# Fitting an antibody Fv to a YecA family protein

A lone tryptophan stood out among the many glutamates of this binding site, a patch of helices and loops on a YecA family protein from Pseudomonadota.

Target sequence: MFDDANGPKLIYSKYGGPIEEDGITVEVRIYRLETSNEWTLEVVDDTGTSTVWEGTFSSDREAFIEFKLTVEEEGMVTFLNDPLDSEVAPVVRH

Starting antibody Fv: VH: QVQLQQSAAELARPGASVKMSCKASGYSLRKNAPHWIKQRPGQGLEWIGYIKLYDGKTEYNQKFRDKTTLTADKSSSTAYMQLSSLTSEDSAVYYCARLFSKGHTNSYWGQGTLVTVSA VL: QAVVTQESALTTSPGETVTLTCRSSTGAITYDHYLNWVQEKPDHLFTGLIGGTSNRYPGVPARFSGSLIGDKAALTITGAQTEDEAIYFCALRYNSGVVFGGGTKLTVL

In silico complex, binder last:
Amino acid sequence: MFDDANGPKLIYSKYGGPIEEDGITVEVRIYRLETSNEWTLEVVDDTGTSTVWEGTFSSDREAFIEFKLTVEEEGMVTFLNDPLDSEVAPVVRH
Amino acid sequence: QVQLQQSAAELARPGASVKMSCKASGYSLRKNAPHWIKQRPGQGLEWIGYIKLYDGKTEYNQKFRDKTTLTADKSSSTAYMQLSSLTSEDSAVYYCARLFSKGHTNSYWGQGTLVTVSA
Amino acid sequence: QAVVTQESALTTSPGETVTLTCRSSTGAITYDHYLNWVQEKPDHLFTGLIGGTSNRYPGVPARFSGSLIGDKAALTITGAQTEDEAIYFCALRYNSGVVFGGGTKLTVL
Repeated sequence: MFDDANGPKLIYSKYGGPIEEDGITVEVRIYRLETSNEWTLEVVDDTGTSTVWEGTFSSDREAFIEFKLTVEEEGMVTFLNDPLDSEVAPVVRH
Repeated sequence: QVQLQQSAAELARPGASVKMSCKASGYSLRKNAPHWIKQRPGQGLEWIGYIKLYDGKTEYNQKFRDKTTLTADKSSSTAYMQLSSLTSEDSAVYYCARLFSKGHTNSYWGQGTLVTVSA
Repeated sequence: QAVVTQESALTTSPGETVTLTCRSSTGAITYDHYLNWVQEKPDHLFTGLIGGTSNRYPGVPARFSGSLIGDKAALTITGAQTEDEAIYFCALRYNSGVVFGGGTKLTVL
């Protein structure tokens, strides 16, 4: 974790981390600004393709449940880069 | 922007079958997992089931398991629902919807397909 | 089989705060139920409002908020507007599938 004296610090949830399912490994990132109670859910595949939920979550557990539901309904493949679907990548800041 | 476009209204006799479609458009080809929902006049919503477009796996409400068959065509981004052995209880508007979407998209509902079963 | 219960009707006025509730027959509503709130306007126009208990879908006005209160889920409209007159459904995901509440008809003056 980096700490930039010129920017706000991020707090990462313990619910995040590397997760492998269906032969696919992703990095689940659940984080909030130090000054905020709202959590962001981001999932990054092994090529660096990022999927970021546009909404926020009131708890880190709620964000993790959303990840699990997404995998249940769409499969881990939903996080992989597909040229036909590439327009859905949201902005990520660290 | 995801849209769900449903097929036209159906008029059918008791005992027949109807098959309706739900076509996804936009950028969610492999990510679309439409749920099917029934609404009878003056009644609430009943969940029928859903199908995952990427692998064709389904889940059904036990009440509808013998009534409905969900299928999908990934190449056309279209889900289908067949209702069999129709009775007057099957007269309703049927929706396809994204109820539990991955977080970059809205919850989207199709416009509904009216099924009228008339003796 | 779970039953999801909502108020059948509520009346409010423009500018007022109103809270709609959603209750599960199986016990307390938790985040594992992945609560959804859906608005139905005339001519079968359905719009998702809230997912995952409190997460507003994109484009949904900030006056809509979702929460858990005691054993129930709640949809709160802070500063109701006449355009908010609609039927509101909650949906809960159980292991056996999704169950909708009966819907709350909200009348705004």

Residues are numbered sequentially along each chain. All structures and effects described here were computed, with each modelled complex judged at its interface, and none was measured. Each mutant was compared with the parent sequence, the best design up to that point.

## The light-chain loops and CDR-H3

The mutant combining heavy-chain L29F with light-chain Y34R and R93P was predicted to bind about as well as the parent sequence. Light-chain R34 added a salt bridge to target E66, but P93 gave up the one to target E73, and heavy-chain F29 found no lasting partner. The antibody shifted, and gains and losses may have cancelled.

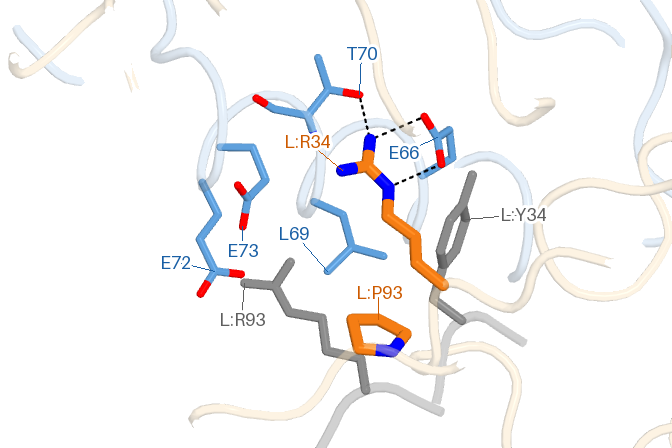
Light-chain Y34R and R93P near target E66, L69, T70 and E73, with old side chains gray, new ones orange and target residues blue. These views use one predicted model apiece and draw its polar contacts as dashes; the description keeps to bonds found in a majority of the models.

In terms of predicted binding, heavy-chain G103F with light-chain G51F and R93K was neither a gain nor a loss. Heavy-chain F103 rested against target T51, while light-chain F51 only grazed E66. Light-chain K93 kept a positive charge beside target E73 and also reached E72, but the antibody moved and heavy-chain R98 lost its salt bridge to E74.

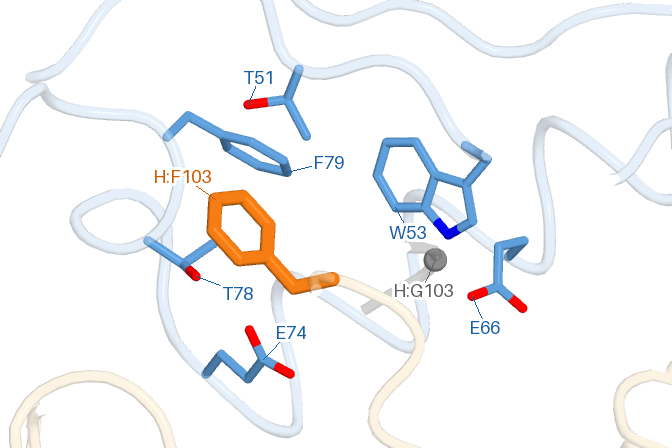
Heavy-chain G103F with target T51, W53, E66 and E74.

Together, heavy-chain K102P and T105R and light-chain Y31E enhanced the computed affinity. In CDR-H3, P102 kept the contact with the target's tryptophan, W53, and added T70 and E74. Heavy-chain T105 had made no lasting contact, whereas arginine formed salt bridges with target E74 and E87 and a hydrogen bond to T78. Light-chain E31 traded tyrosine's contact with target I65 for bonds to S59 and R61, despite lying near the like-charged E62. Better charge pairing probably helped, though no mutation was tested alone. All three entered the parent sequence.

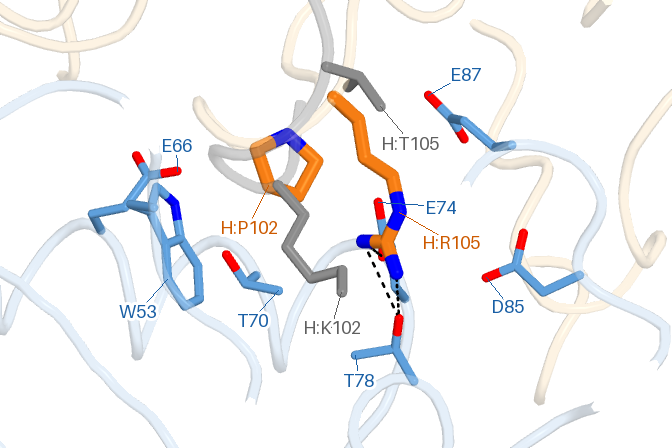
Heavy-chain K102P and T105R with target W53, T70, E74, T78 and E87.

## CDR-H2 and the neighbouring loops

The mutant carrying heavy-chain K52R and F100L and light-chain Y57F was expected to match the parent sequence. Heavy-chain R52 exchanged lysine's salt bridge with target E72 for hydrogen bonds to the backbone of V71 and E72. Heavy-chain L100 covered target L69 and E73 as phenylalanine had, and light-chain 57 stayed out of contact.

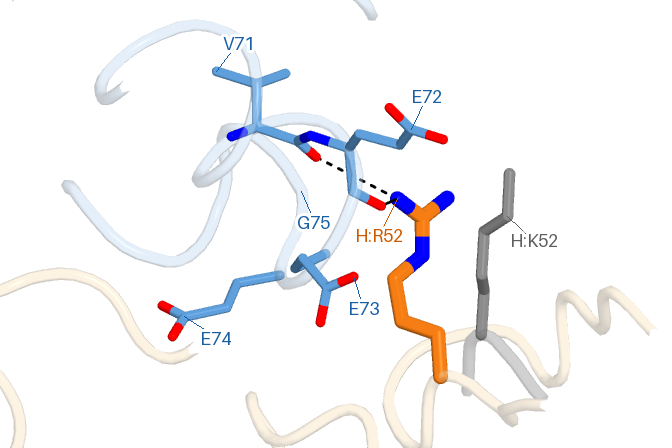
Heavy-chain K52R beside target V71 through G75.

For predicted binding, heavy-chain K52Q, Y54S and H104S made a step backward. The complex could not be modelled with confidence, so the new contacts are unknown. The mutations removed a charge paired with target E72, a ring lying along E73 to G75, and another against T51 and W53. Any of these losses could have mattered.

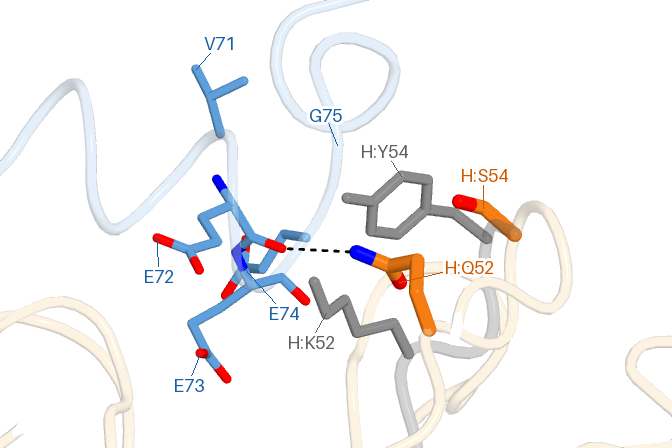
Heavy-chain Y54S and K52Q beside target V71 through G75.

Heavy-chain K31T with light-chain S54T and R93P greatly reduced the computed affinity, again leaving no reliable model. In the parent sequence, heavy-chain K31 and light-chain R93 had paired with target D85 and E73, and light-chain S54 had hydrogen-bonded to E62. Removing positive charges from an acidic interface was a plausible cause, although R93P had appeared in an earlier mutant with no net cost.

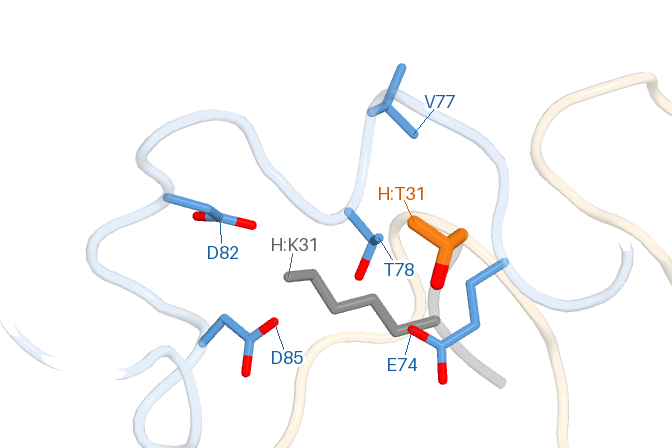
Heavy-chain K31T with target T78, D82 and D85.

## The tryptophan patch and the helix face

The heavy-chain H104E mutant was predicted to bind less tightly than the parent sequence. Histidine had lain against target T51 and W53, but glutamate left that patch and only brushed target H94. The antibody shifted, and heavy-chain R105 lost its bonds to target E74 and T78. A carboxylate was probably a poor substitute for a ring amid so much negative charge.

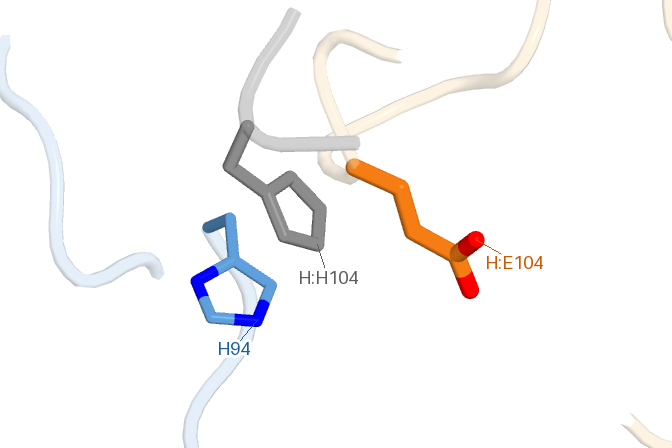
Heavy-chain H104E with target H94, the old binder laid onto the new pose.

In terms of modelled binding, light-chain Y34I was an improvement. Tyrosine had touched target L69 and hydrogen-bonded to E66, while isoleucine kept only the L69 contact. A compact hydrophobic side chain may suit that helical leucine, and light-chain S54 gained a bond to the backbone of target S58. Still, heavy-chain hydrogen bonds were lost too, so the contacts did not fully explain the gain. Y34I was carried forward.

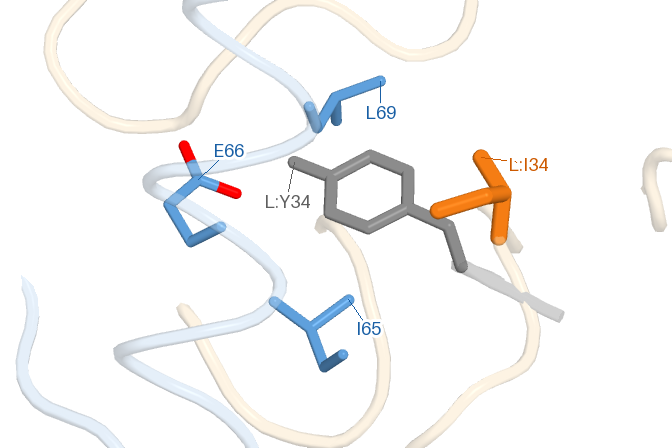
Light-chain Y34I facing target I65, E66 and L69.

Heavy-chain K52L and G103P with light-chain E31S sharply lowered the predicted affinity, and no dependable structure emerged. Heavy-chain G103 had bonded to target E66 through its backbone, which proline might prevent because it lacks an amide hydrogen. The other mutations removed side chains that had hydrogen-bonded to target S59 and the E72 backbone, so the cause remained open.

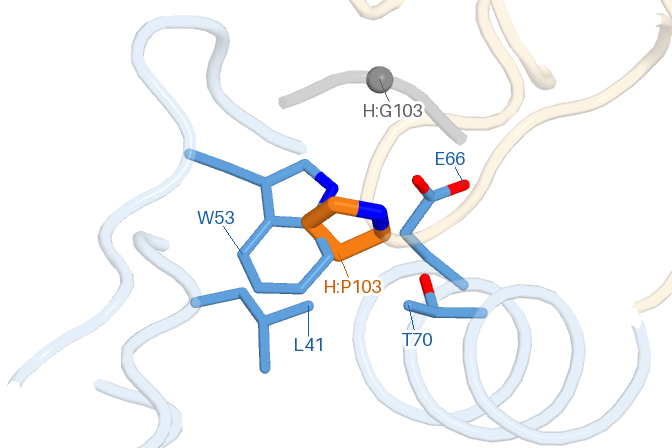
Heavy-chain G103P with target L41, W53, E66 and T70, the mutant laid onto the earlier design's pose.

## CDR-H1, CDR-H2 and CDR-L3 along the acidic surface

The heavy-chain R30I mutant was expected to bind more tightly than the parent sequence. Arginine's salt bridge to target D82 disappeared, and isoleucine hardly reached the target. However, heavy-chain K31 took over D82, heavy-chain K52 paired with target E73, and heavy-chain H104 gained a hydrogen bond to E74, although heavy-chain R98 lost that partner. The benefit therefore seemed indirect, arising from rearranged neighbours. R30I joined the parent sequence.

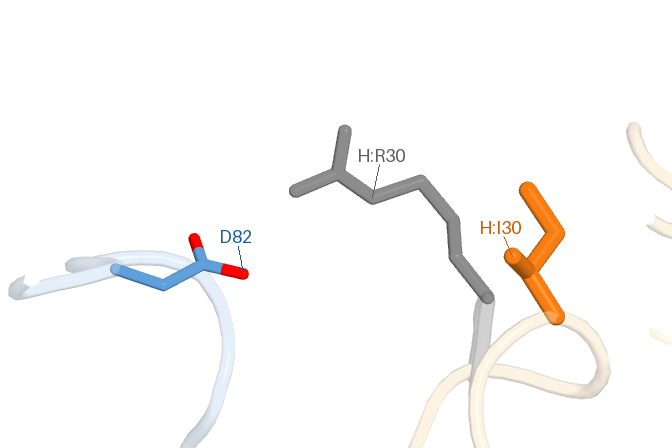
Heavy-chain R30I near target D82.

For predicted binding, heavy-chain K52R with light-chain I29V and V98W was a large step backward. Heavy-chain R52 bonded to the backbone of target V71 and E72 instead of pairing with E73, and light-chain R93 also lost its E73 salt bridge. Neither mutated light-chain residue made lasting contact.

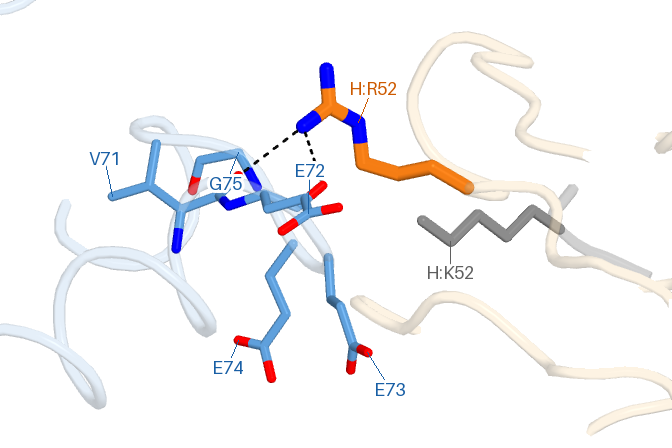
Heavy-chain K52R with target V71, E72, E73 and E74.

Heavy-chain N32H and K52R with light-chain V98W strongly reduced the computed affinity. Heavy-chain R52 again turned to the target backbone, while heavy-chain H32 and light-chain W98 only skimmed the surface. In CDR-H3, H104 lost its hydrogen bond to target E74 and R105 its salt bridge to E87.

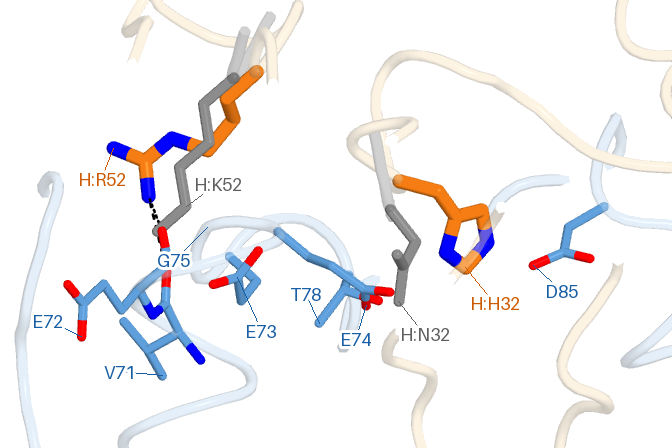
Heavy-chain K52R and N32H with target V71 through G75, T78 and D85, the old binder laid onto the new pose.

The mutant with heavy-chain K52R alone was predicted to bind far less tightly than the parent sequence. Arginine kept the positive charge but replaced the salt bridge to target E73 with a backbone bond to E72, and heavy-chain H104 let go of E74. The earlier neutral mutant containing K52R had other mutations and a parent without these bonds. Lysine's advantage may thus depend on its surroundings.

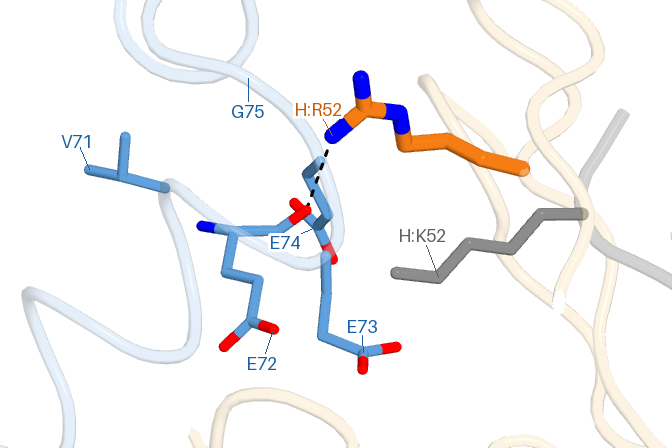
Heavy-chain K52R beside target E72, E73 and their neighbours.

In terms of modelled binding, heavy-chain N32H, K52R and F100L amounted to a large setback. Heavy-chain H32 and L100 both settled against target E74, but R52 again lost the E73 pairing. The antibody moved, breaking the salt bridges from heavy-chain K31 to target D82 and from heavy-chain R105 to E74. The added contacts apparently could not compensate.

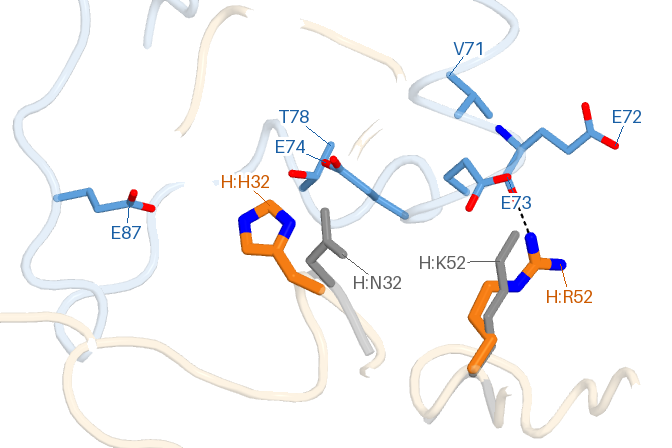
Heavy-chain K52R and N32H with target V71 through E74, T78 and E87, the old binder laid onto the new pose.

Light-chain V98W alone greatly lowered the predicted affinity. Valine had made no lasting contact, and tryptophan merely grazed target E73. Heavy-chain K52 lost its salt bridge to that glutamate, and heavy-chain V2 and G26 parted from target E87 and S86. The bulky ring may have disturbed how the surrounding loops sat.

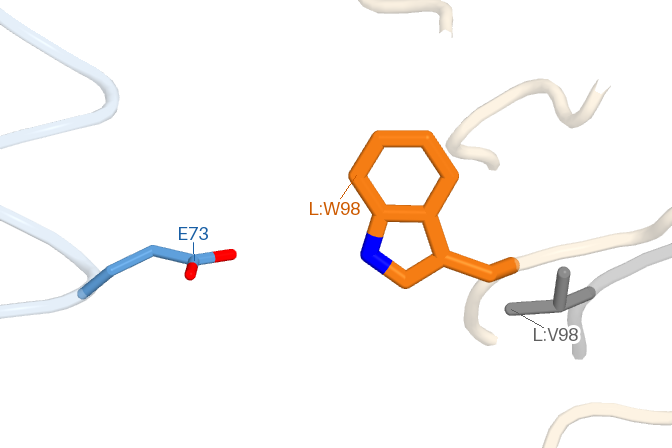
Light-chain V98W near target E73.

## CDR-H3 beside the tryptophan

The heavy-chain H104T mutant was expected to bind far more weakly than the parent sequence. Threonine still touched target T51 and W53 but lost V88 and the hydrogen bond to E74. The salt bridges of heavy-chain K31 and K52 also broke. Like serine and glutamate, threonine probably could not fill the space occupied by histidine's polar ring.

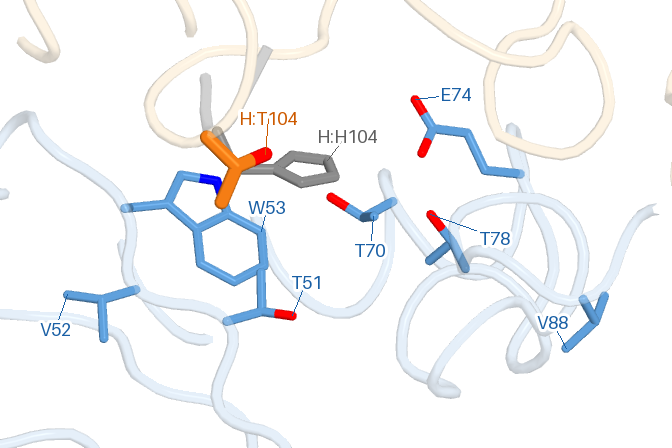
Heavy-chain H104T with target T51, W53, E74 and V88.

## What this target wants from a binder

The best design carried heavy-chain R30I, K102P and T105R and light-chain Y31E and Y34I. It was predicted to bind far better than the starting Fv, with moderate confidence in its modelled interface.

Final sequence: VH: QVQLQQSAAELARPGASVKMSCKASGYSLIKNAPHWIKQRPGQGLEWIGYIKLYDGKTEYNQKFRDKTTLTADKSSSTAYMQLSSLTSEDSAVYYCARLFSPGHRNSYWGQGTLVTVSA VL: QAVVTQESALTTSPGETVTLTCRSSTGAITEDHILNWVQEKPDHLFTGLIGGTSNRYPGVPARFSGSLIGDKAALTITGAQTEDEAIYFCALRYNSGVVFGGGTKLTVL

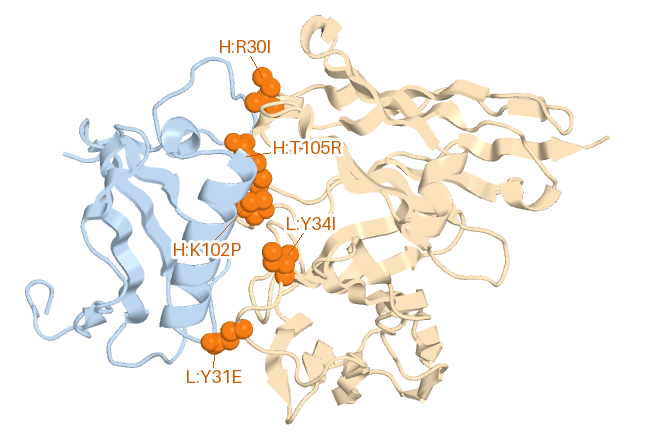
The whole final complex, with the target pale blue, the binder pale orange and side chains that differ from the start as orange spheres.

The predictions favored well-placed positive charges: heavy-chain K31 facing target D82 and D85, heavy-chain K52 facing E73, heavy-chain R105 among E74, D85 and E87, and light-chain R93 facing E72 and E73. Target R61 was the exception, pairing with acidic light-chain E31 and D32.

They also favored histidine at heavy-chain 104 against target T51, W53 and V88, and a compact hydrophobic residue at light-chain 34 against L69. Heavy-chain P102 rested on target T70, while heavy-chain G103 and light-chain S54 supplied hydrogen bonds to E66 and E62.

In the final setting they disfavored arginine at heavy-chain 52 and tryptophan at light-chain 98, and no tested replacement for heavy-chain H104 held up. Nor was more positive charge always preferred, since isoleucine outperformed arginine at heavy-chain 30, apparently by letting its neighbours pair more effectively.